Designing a minibinder for a Bacillus CHRD domain

How does a small protein grip a site where exposed backbone and oily side chains lie among charged residues? Binding strips away water, so the binder must replace lost hydrogen bonds while matching the surface in shape and charge. The target here is a CHRD domain-containing protein from Bacillus.

Target: MFFSNLCGVEEVPAVETMARGKAYFVLSQDNRSLEFKLRLYALDQVTMGHLHLGPKGTNGPVVGFLFGPIEKPISIEYAIFTGEITQANLAGSLAGHSLRDLVNEINVENIYINVRTVQHPSGEIRGQLSSCCC

Starting binder: QVYDFNIYIELQADGKHRVRLKRRGDPEPQDVELRKSEEDPDRVLANFRGYTFIFRISGRNLTLVSVEPTPSQ

Folding the sequences together gives this model.
């Protein structure tokens, strides 16, 4: 299982916001998809969520799509979005790569999630994905 | 805000999507029924509290596209 805690201070540059998120990723039993659940809190006019390649403190390219774009943005108090990433859905510098390549990048903390809003088009909340040590 | 919703989009074990919606102030989320769009085979719709929620289905993923006031008929 991979986990991320998303907040504004993790954006580059940092964003002042009360919005938060939690993300959970698990490799499917057949190893053909990375299944995810996003819990999102207090986002005004949310538009989209992505996986990006890059270490903490840097900005890197989109390599996966989690949700959106939401064409008519909405404001949410709380949301749960679920889905999956497959090899066919990898994008950018991971296009044509395997899910194992994505998992390897997660294991070295080189994958982050962010969630974008109308007010913050490059991202309002962000967090690195990492594996549970236990 | 006009858009104070809680939105729960979850893929069930049987491959069907469960969508629950809650407006600010409601005590509990409510299950909503999904229907296919007549105009776009990749879209599904739900009505809730005078709004039409529009989703895109792609493979096993169901994602929100927009929330629009439901036209009166």
């Amino acid at each position: 299982m991979f986990f991320s805690n998303l907040c504004g201070v993790e954006e580059v540059p940092a964003v002042e916001t009360m919005a938060r998120g939690k993300a959970y990723f698990v490799l499917s039993q057949d190893n053909r998809s990375l299944e995810f659940k996003l819990r999102l809190y207090a986002l005004d006019q949310v538009t989209m969520g992505h996986l990006h390649l890059g270490p903490k403190g840097t900005n890197g390219p989109v390599v996966g799509f989690l949700f959106g774009p939401i064409e008519k943005p909405i404001s949410i108090e709380y949301a749960i979005f679920t889905g999956e990433i497959t090899q066919a859905n990898l994008a950018g510098s991971l296009a044509g790569h395997s899910l194992r390549d994505l998992v390897n990048e997660i294991n070295v903390e080189n994958i982050y999630i962010n969630v974008r809003t109308v007010q913050h088009p490059s991202g309002e909340i962000r967090g690195q994905l990492s594996s549970c040590c236990c | 805000q006009v858009y104070d919703f809680n939105i729960y989009i979850e893929l069930q074990a049987d491959g069907k999507h469960r969508v629950r919606l809650k407006r600010r102030g409601d005590p509990e989320p409510q299950d909503v029924e999904l229907r296919k769009s007549e105009e776009d085979p990749d879209r599904v719709l739900a009505n809730f509290r005078g709004y039409t929620f529009i989703f895109r289905i792609s493979g096993r993923n169901l994602t929100l596209v927009s929330v629009e006031p439901t036209p009166s008929q």

The binder's first strand pairs with the target's backbone from E77 to T82, while its fifth strand lies against target F67, E71, K72 and I74. Each trial alters the baseline, the best design so far. Changed residues always belong to the binder, and the partners they touch to the target. However plausible they seem, all structures and binding effects here are computed, not measured.

Problem 1. I7Q, Y8F and L62M come together. I7 rests against target I74 and F81, Y8 against Y78 and I80, and L62 grazes T82. Should this be considered a gain-of-binding variant?

Solution. No, predicted binding falls sharply, and the baseline stays. No reliable pose emerges. Polar glutamine may suit the oily patch poorly, though its effect is not isolated.

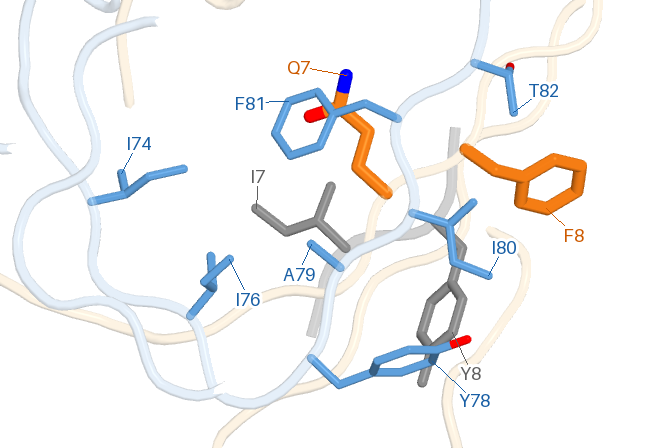
I7Q and Y8F near target I74, Y78, I80 and F81, with old side chains gray, new ones orange and target residues blue. These views use one predicted model apiece and draw its polar contacts as dashes; the discussion ignores those that don't recur across predictions.

Problem 2. Binder Y3 skims target I74 to I76, I9 pairs with I80 and T82 while touching F81, and E68 leans on K72. Is binding worse or better with Y3Q, I9L and E68K?

Solution. Far worse, by prediction. L9 keeps isoleucine's contacts, but K68 leaves target K72, perhaps through charge repulsion. Binder I7 also loses its backbone bond to Y78.

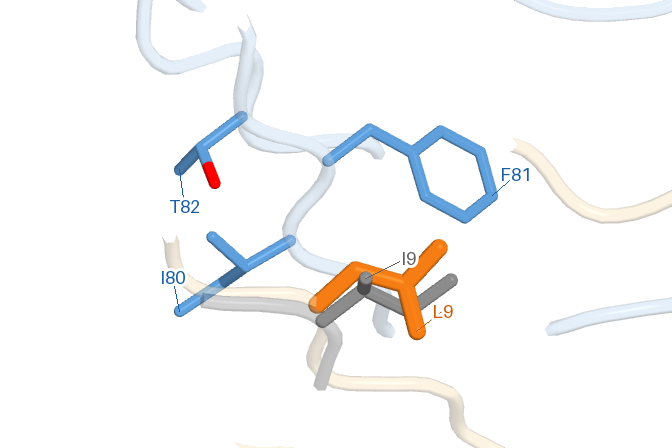
I9L beside target I80, F81 and T82.

Problem 3. Say we engineer D4R into the binder, replacing a first-strand aspartate that only brushes target S75. Gain, loss, or no real change?

Solution. A predicted gain, and D4R joins the baseline. R4 forms a salt bridge with target D44 and lies against S75, while binder F5 gains a backbone bond to S75. The long, positive side chain probably helps secure this end of the strand.

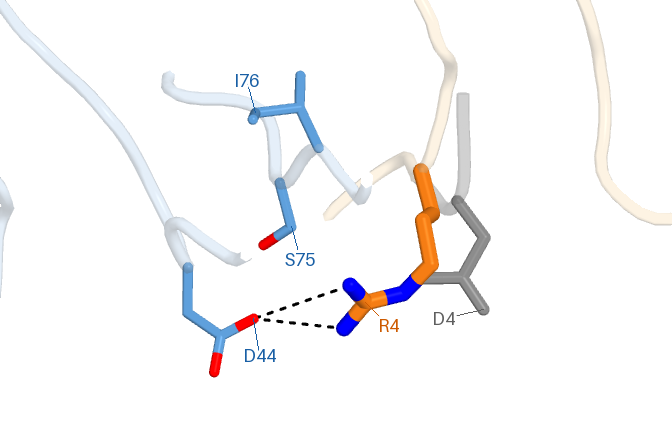
D4R with target D44, S75 and I76.

Problem 4. Binder S66, on the fifth strand, hardly reaches target K72. What is the net effect on binding of S66E?

Solution. A large predicted loss. E66 touches K72 but also sits near the target's negative E71. Repulsion is the likely cost of this lone change.

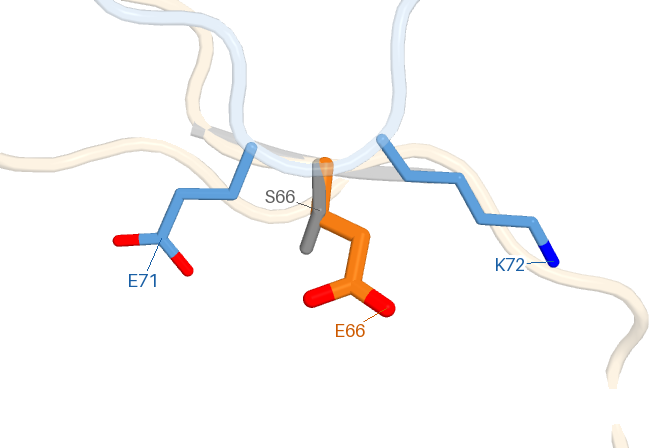
S66E beside target E71 and K72.

Problem 5. Binder N6 hydrogen-bonds to the backbone of target E77 and Y78, L64 covers I70 and I74, and E68 grazes K72. Do N6D, L64Q and E68V make a gain-of-binding variant?

Solution. No, modelled binding is much weaker. D6 keeps those bonds but puts negative charge beside target E77, while Q64 abandons the isoleucines. Either could be costly.

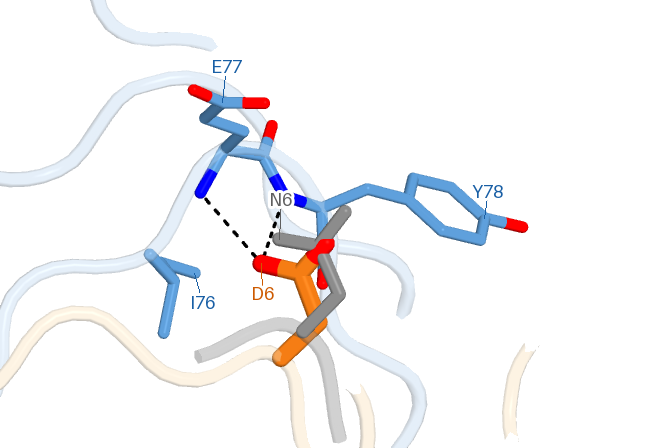
N6D near target I76, E77 and Y78.

Problem 6. Binder I7 pairs with target I80 and touches I74 and F81, R60 forms a salt bridge with E84, and L64 meets I70 and I74. Is binding worse or better with I7P, R60L and L64F?

Solution. Much worse in the prediction, with no trustworthy pose. Proline lacks the backbone NH used in strand pairing, and leucine cannot form a salt bridge, so both are suspects.

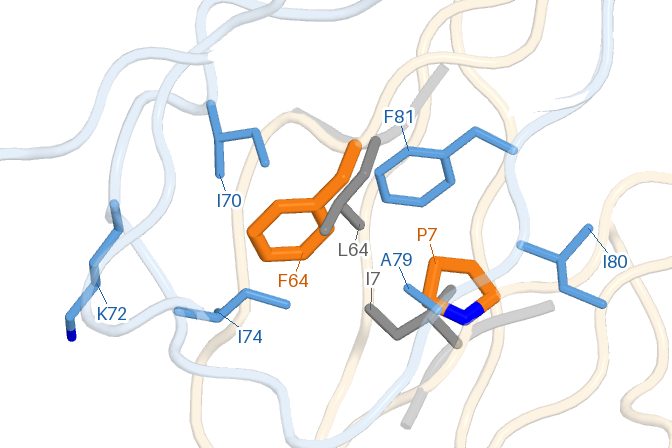
L64F and I7P laid onto the baseline's pose, near target I70, I74, I80 and F81.

Problem 7. Say we introduce I7V, Y8E and T63N. I7 contacts target I74 and F81, Y8 lies on Y78 and I80, and T63 on F67. Gain, loss, or no real change?

Solution. A computed gain, and all three are carried forward. V7 retains F81 and the backbone bond to I80, E8 still lies on Y78 and I80, and N63 only skims F67. Valine suits strands, but the contacts do not explain the improvement.

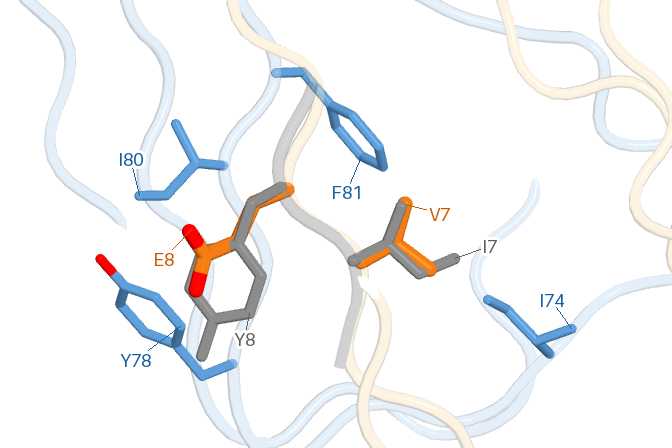
I7V and Y8E against target I74, Y78, I80 and F81.

Problem 8. Binder L11 bonds through its backbone to target T82, V65 pairs with and rests on E71, and S66 grazes K72. What is the net effect of L11A, V65S and S66N?

Solution. A net gain in predicted binding, so all three enter the baseline. A11 and S65 preserve the backbone bonds, while N66 touches target E71 and bonds to the backbone of K72. Binder K22 also gains a salt bridge with E77. Neutral polar side chains may suit the target's charged loop, though no change earns the credit alone.

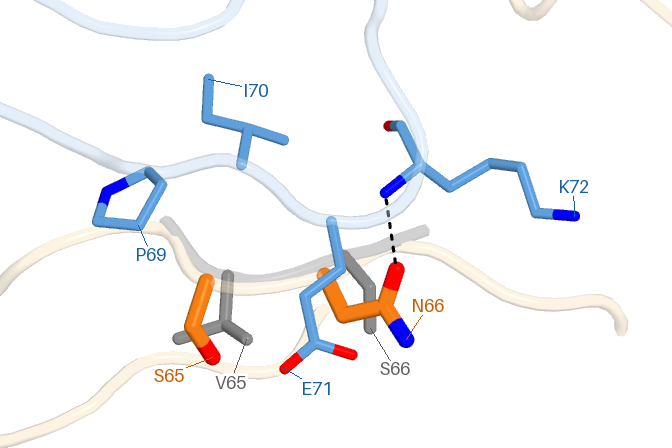
V65S and S66N along target P69 to K72.

Problem 9. Binder Y3 now touches target K72 and pairs with S75, E8 hydrogen-bonds to Y78, and loop residue P29 brushes Y78. Should Y3E with E8D and P29I count as a gain of binding?

Solution. No, a large loss is predicted. E3 only grazes S75, and both D8 and I29 lose Y78. Removing the ring and shortening the acid may each contribute.

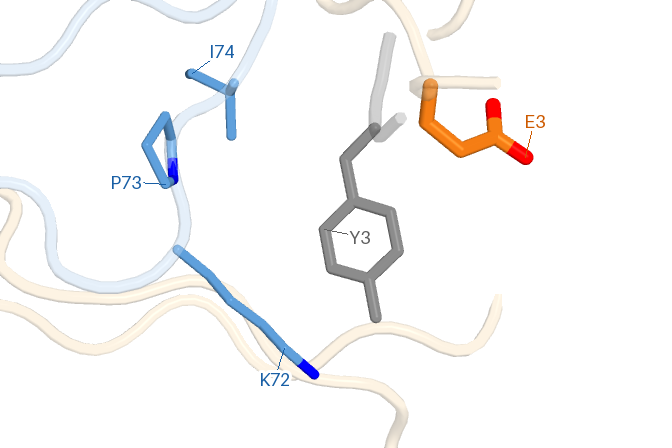
Y3E near target K72, P73 and I74.

Problem 10. Binder E8 bonds to target Y78, I9 sits against F81, and loop residue R24 against E77. Is binding worse or better with E8Q, I9E and R24Y?

Solution. Far worse, as modelled. Q8 loses the hydrogen bond, and Y24 scarcely reaches E77. E9 keeps its backbone bonds but loses F81, suggesting that pairing alone is insufficient here.

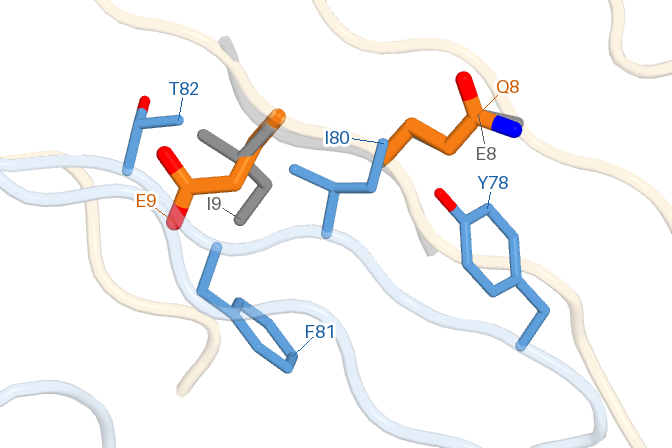
I9E and E8Q beside target Y78, I80, F81 and T82.

Problem 11. Say we make I9P, K22R and S65N. I9 pairs with target I80 and T82, second-strand K22 bridges to E77, and S65 pairs with E71. Gain, loss, or no real change?

Solution. A heavy predicted loss. R22 keeps the salt bridge, but the binder shifts and pairing disappears at its positions 9 and 65. Proline probably interrupts the strand's hydrogen bonding.

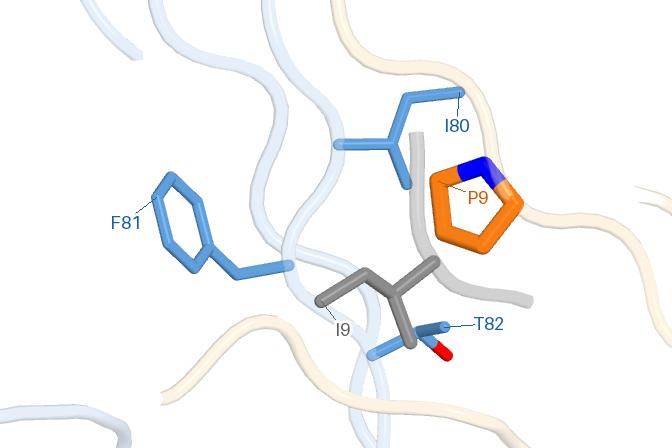
I9P with target I80, F81 and T82.

Problem 12. In this baseline, R4 merely brushes target S75, E8 bonds to Y78, and R60 bridges to E84. What is the net effect of R4Y, E8H and R60H?

Solution. A net loss in computed binding. All three new rings contact the target, but the Y78 hydrogen bond and E84 salt bridge vanish. Packing apparently does not replace them.

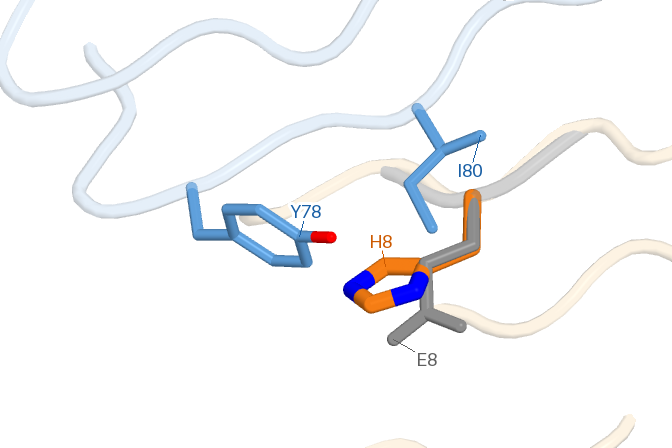
E8H against target Y78 and I80.

Problem 13. Binder Y3 contacts target K72 and S75, N6 bonds to E77 and Y78, and S65 pairs with E71. Do Y3D, N6D and S65I give a gain-of-binding variant?

Solution. No, expected binding drops steeply. I65 keeps its pairing, but D3 loses steady contact and D6 no longer bonds to the side chain of target E77. Binder K22 and R24 also leave E77. The added acids plausibly unsettle this region.

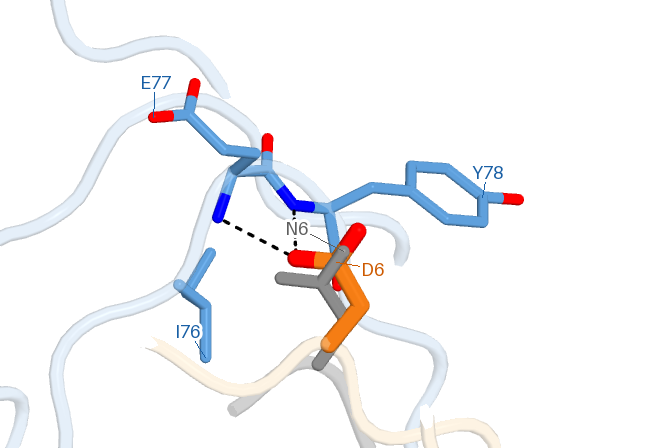
N6D beside target I76, E77 and Y78.

Problem 14. Binder E8 bonds to target Y78, N61 touches G83 and bonds to the backbone of E84, and S65 pairs with E71. Is binding worse or better with E8W, N61H and S65Y?

Solution. It is predicted to be far worse. The larger rings may crowd the interface, but without a dependable pose the cause remains uncertain.

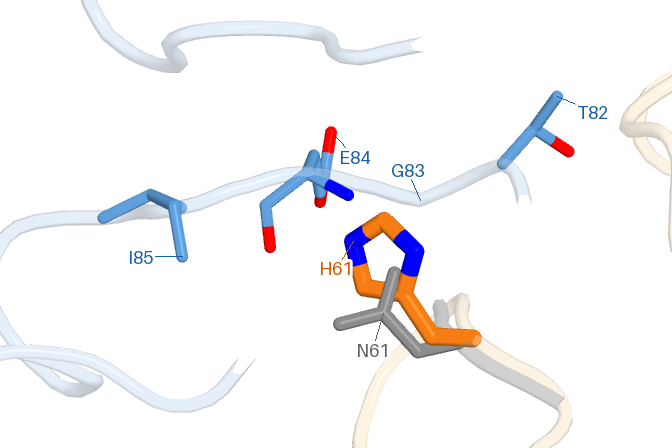
N61H laid onto the baseline's pose, near target T82 to I85.

Problem 15. Say we combine Y3D, N6D and N66E. Y3 meets target K72 and S75, N6 bonds to E77 and Y78, and N66 to the backbone of K72. Gain, loss, or no real change?

Solution. A large modelled loss. D3 hardly meets the target, and D6 loses E77. E66 gains a salt bridge with K72 but lies near E71, probably repeating the repulsion inferred for S66E.

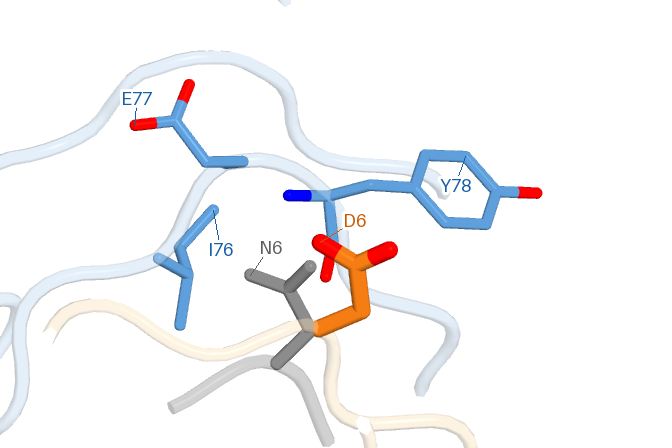
N6D with target I76, E77 and Y78.

Problem 16. Binder F5 pairs with target S75, E8 bonds to Y78, and E10 bridges to K37 while touching I80. What is the net effect of F5L, E8D and E10I?

Solution. A large net loss is predicted. Those contacts all disappear, although D8 still touches I80. Aspartate again seems too short to reach Y78, but the other changes may matter as much.

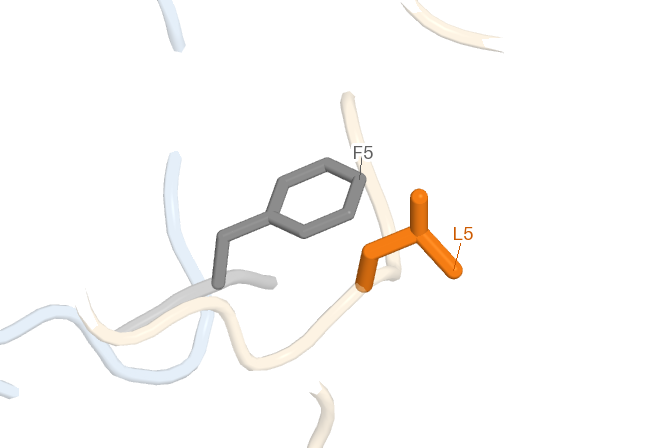
F5L, with the old binder laid onto the new pose.

Problem 17. Binder V2 grazes target S75, N6 bonds to E77 and Y78, and V7 pairs with I80. Should V2R with N6Y and V7D be considered a gain-of-binding variant?

Solution. No, computed binding is far poorer, and no convincing pose forms. Aspartate may put charge against the oily patch, while tyrosine may disrupt the bonds that asparagine makes.

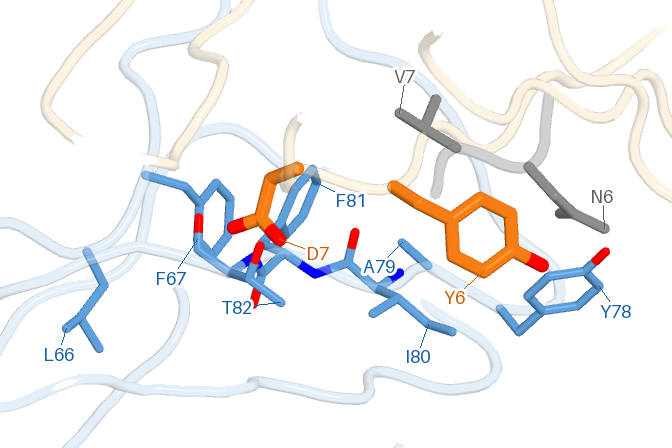
N6Y and V7D laid onto the baseline's pose, near target F67, Y78, I80 and F81.

The best design comes from trial 8 and carries D4R, I7V, Y8E, L11A, T63N, V65S and S66N. It is predicted to bind far better than the starting binder.

Final binder: QVYRFNVEIEAQADGKHRVRLKRRGDPEPQDVELRKSEEDPDRVLANFRGYTFIFRISGRNLNLSNVEPTPSQ

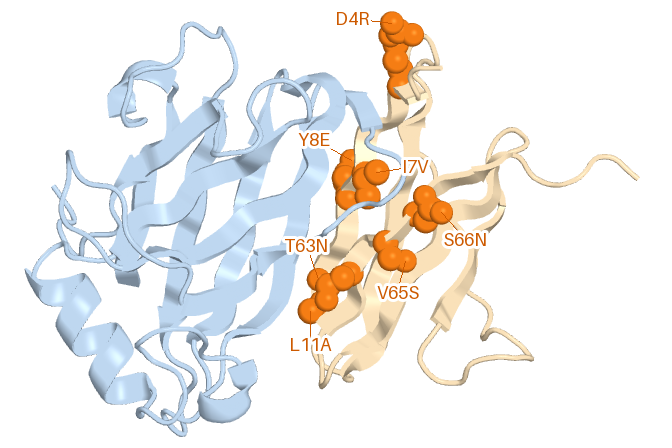
The final complex, with the target pale blue, the binder pale orange and side chains that differ from the start as orange spheres.

What does this target want from a binder? The predictions favor an unbroken first strand paired along target S75 to T82, with branched hydrophobic residues such as valine at binder position 7 and isoleucine at 9. Around these, they favor the binder's Y3 against target K72, neutral N6 bonding to E77 and Y78, E8 reaching Y78, and E10 facing K37. Arginine is preferred to aspartate at binder position 4, although its salt bridge with target D44 comes and goes and is absent from the final model.

Elsewhere, the predictions favor positive K22 and R60 opposite target E77 and E84, oily L64 against I70, and small, neutral polar residues at binder positions 65 and 66. They disfavor proline in the pairing strand, polar replacements at binder positions 7, 9 and 64, and acids at 3, 6 and 66. Only D4R and S66E are tested alone, so the other preferences are inferences from grouped changes and modelled contacts.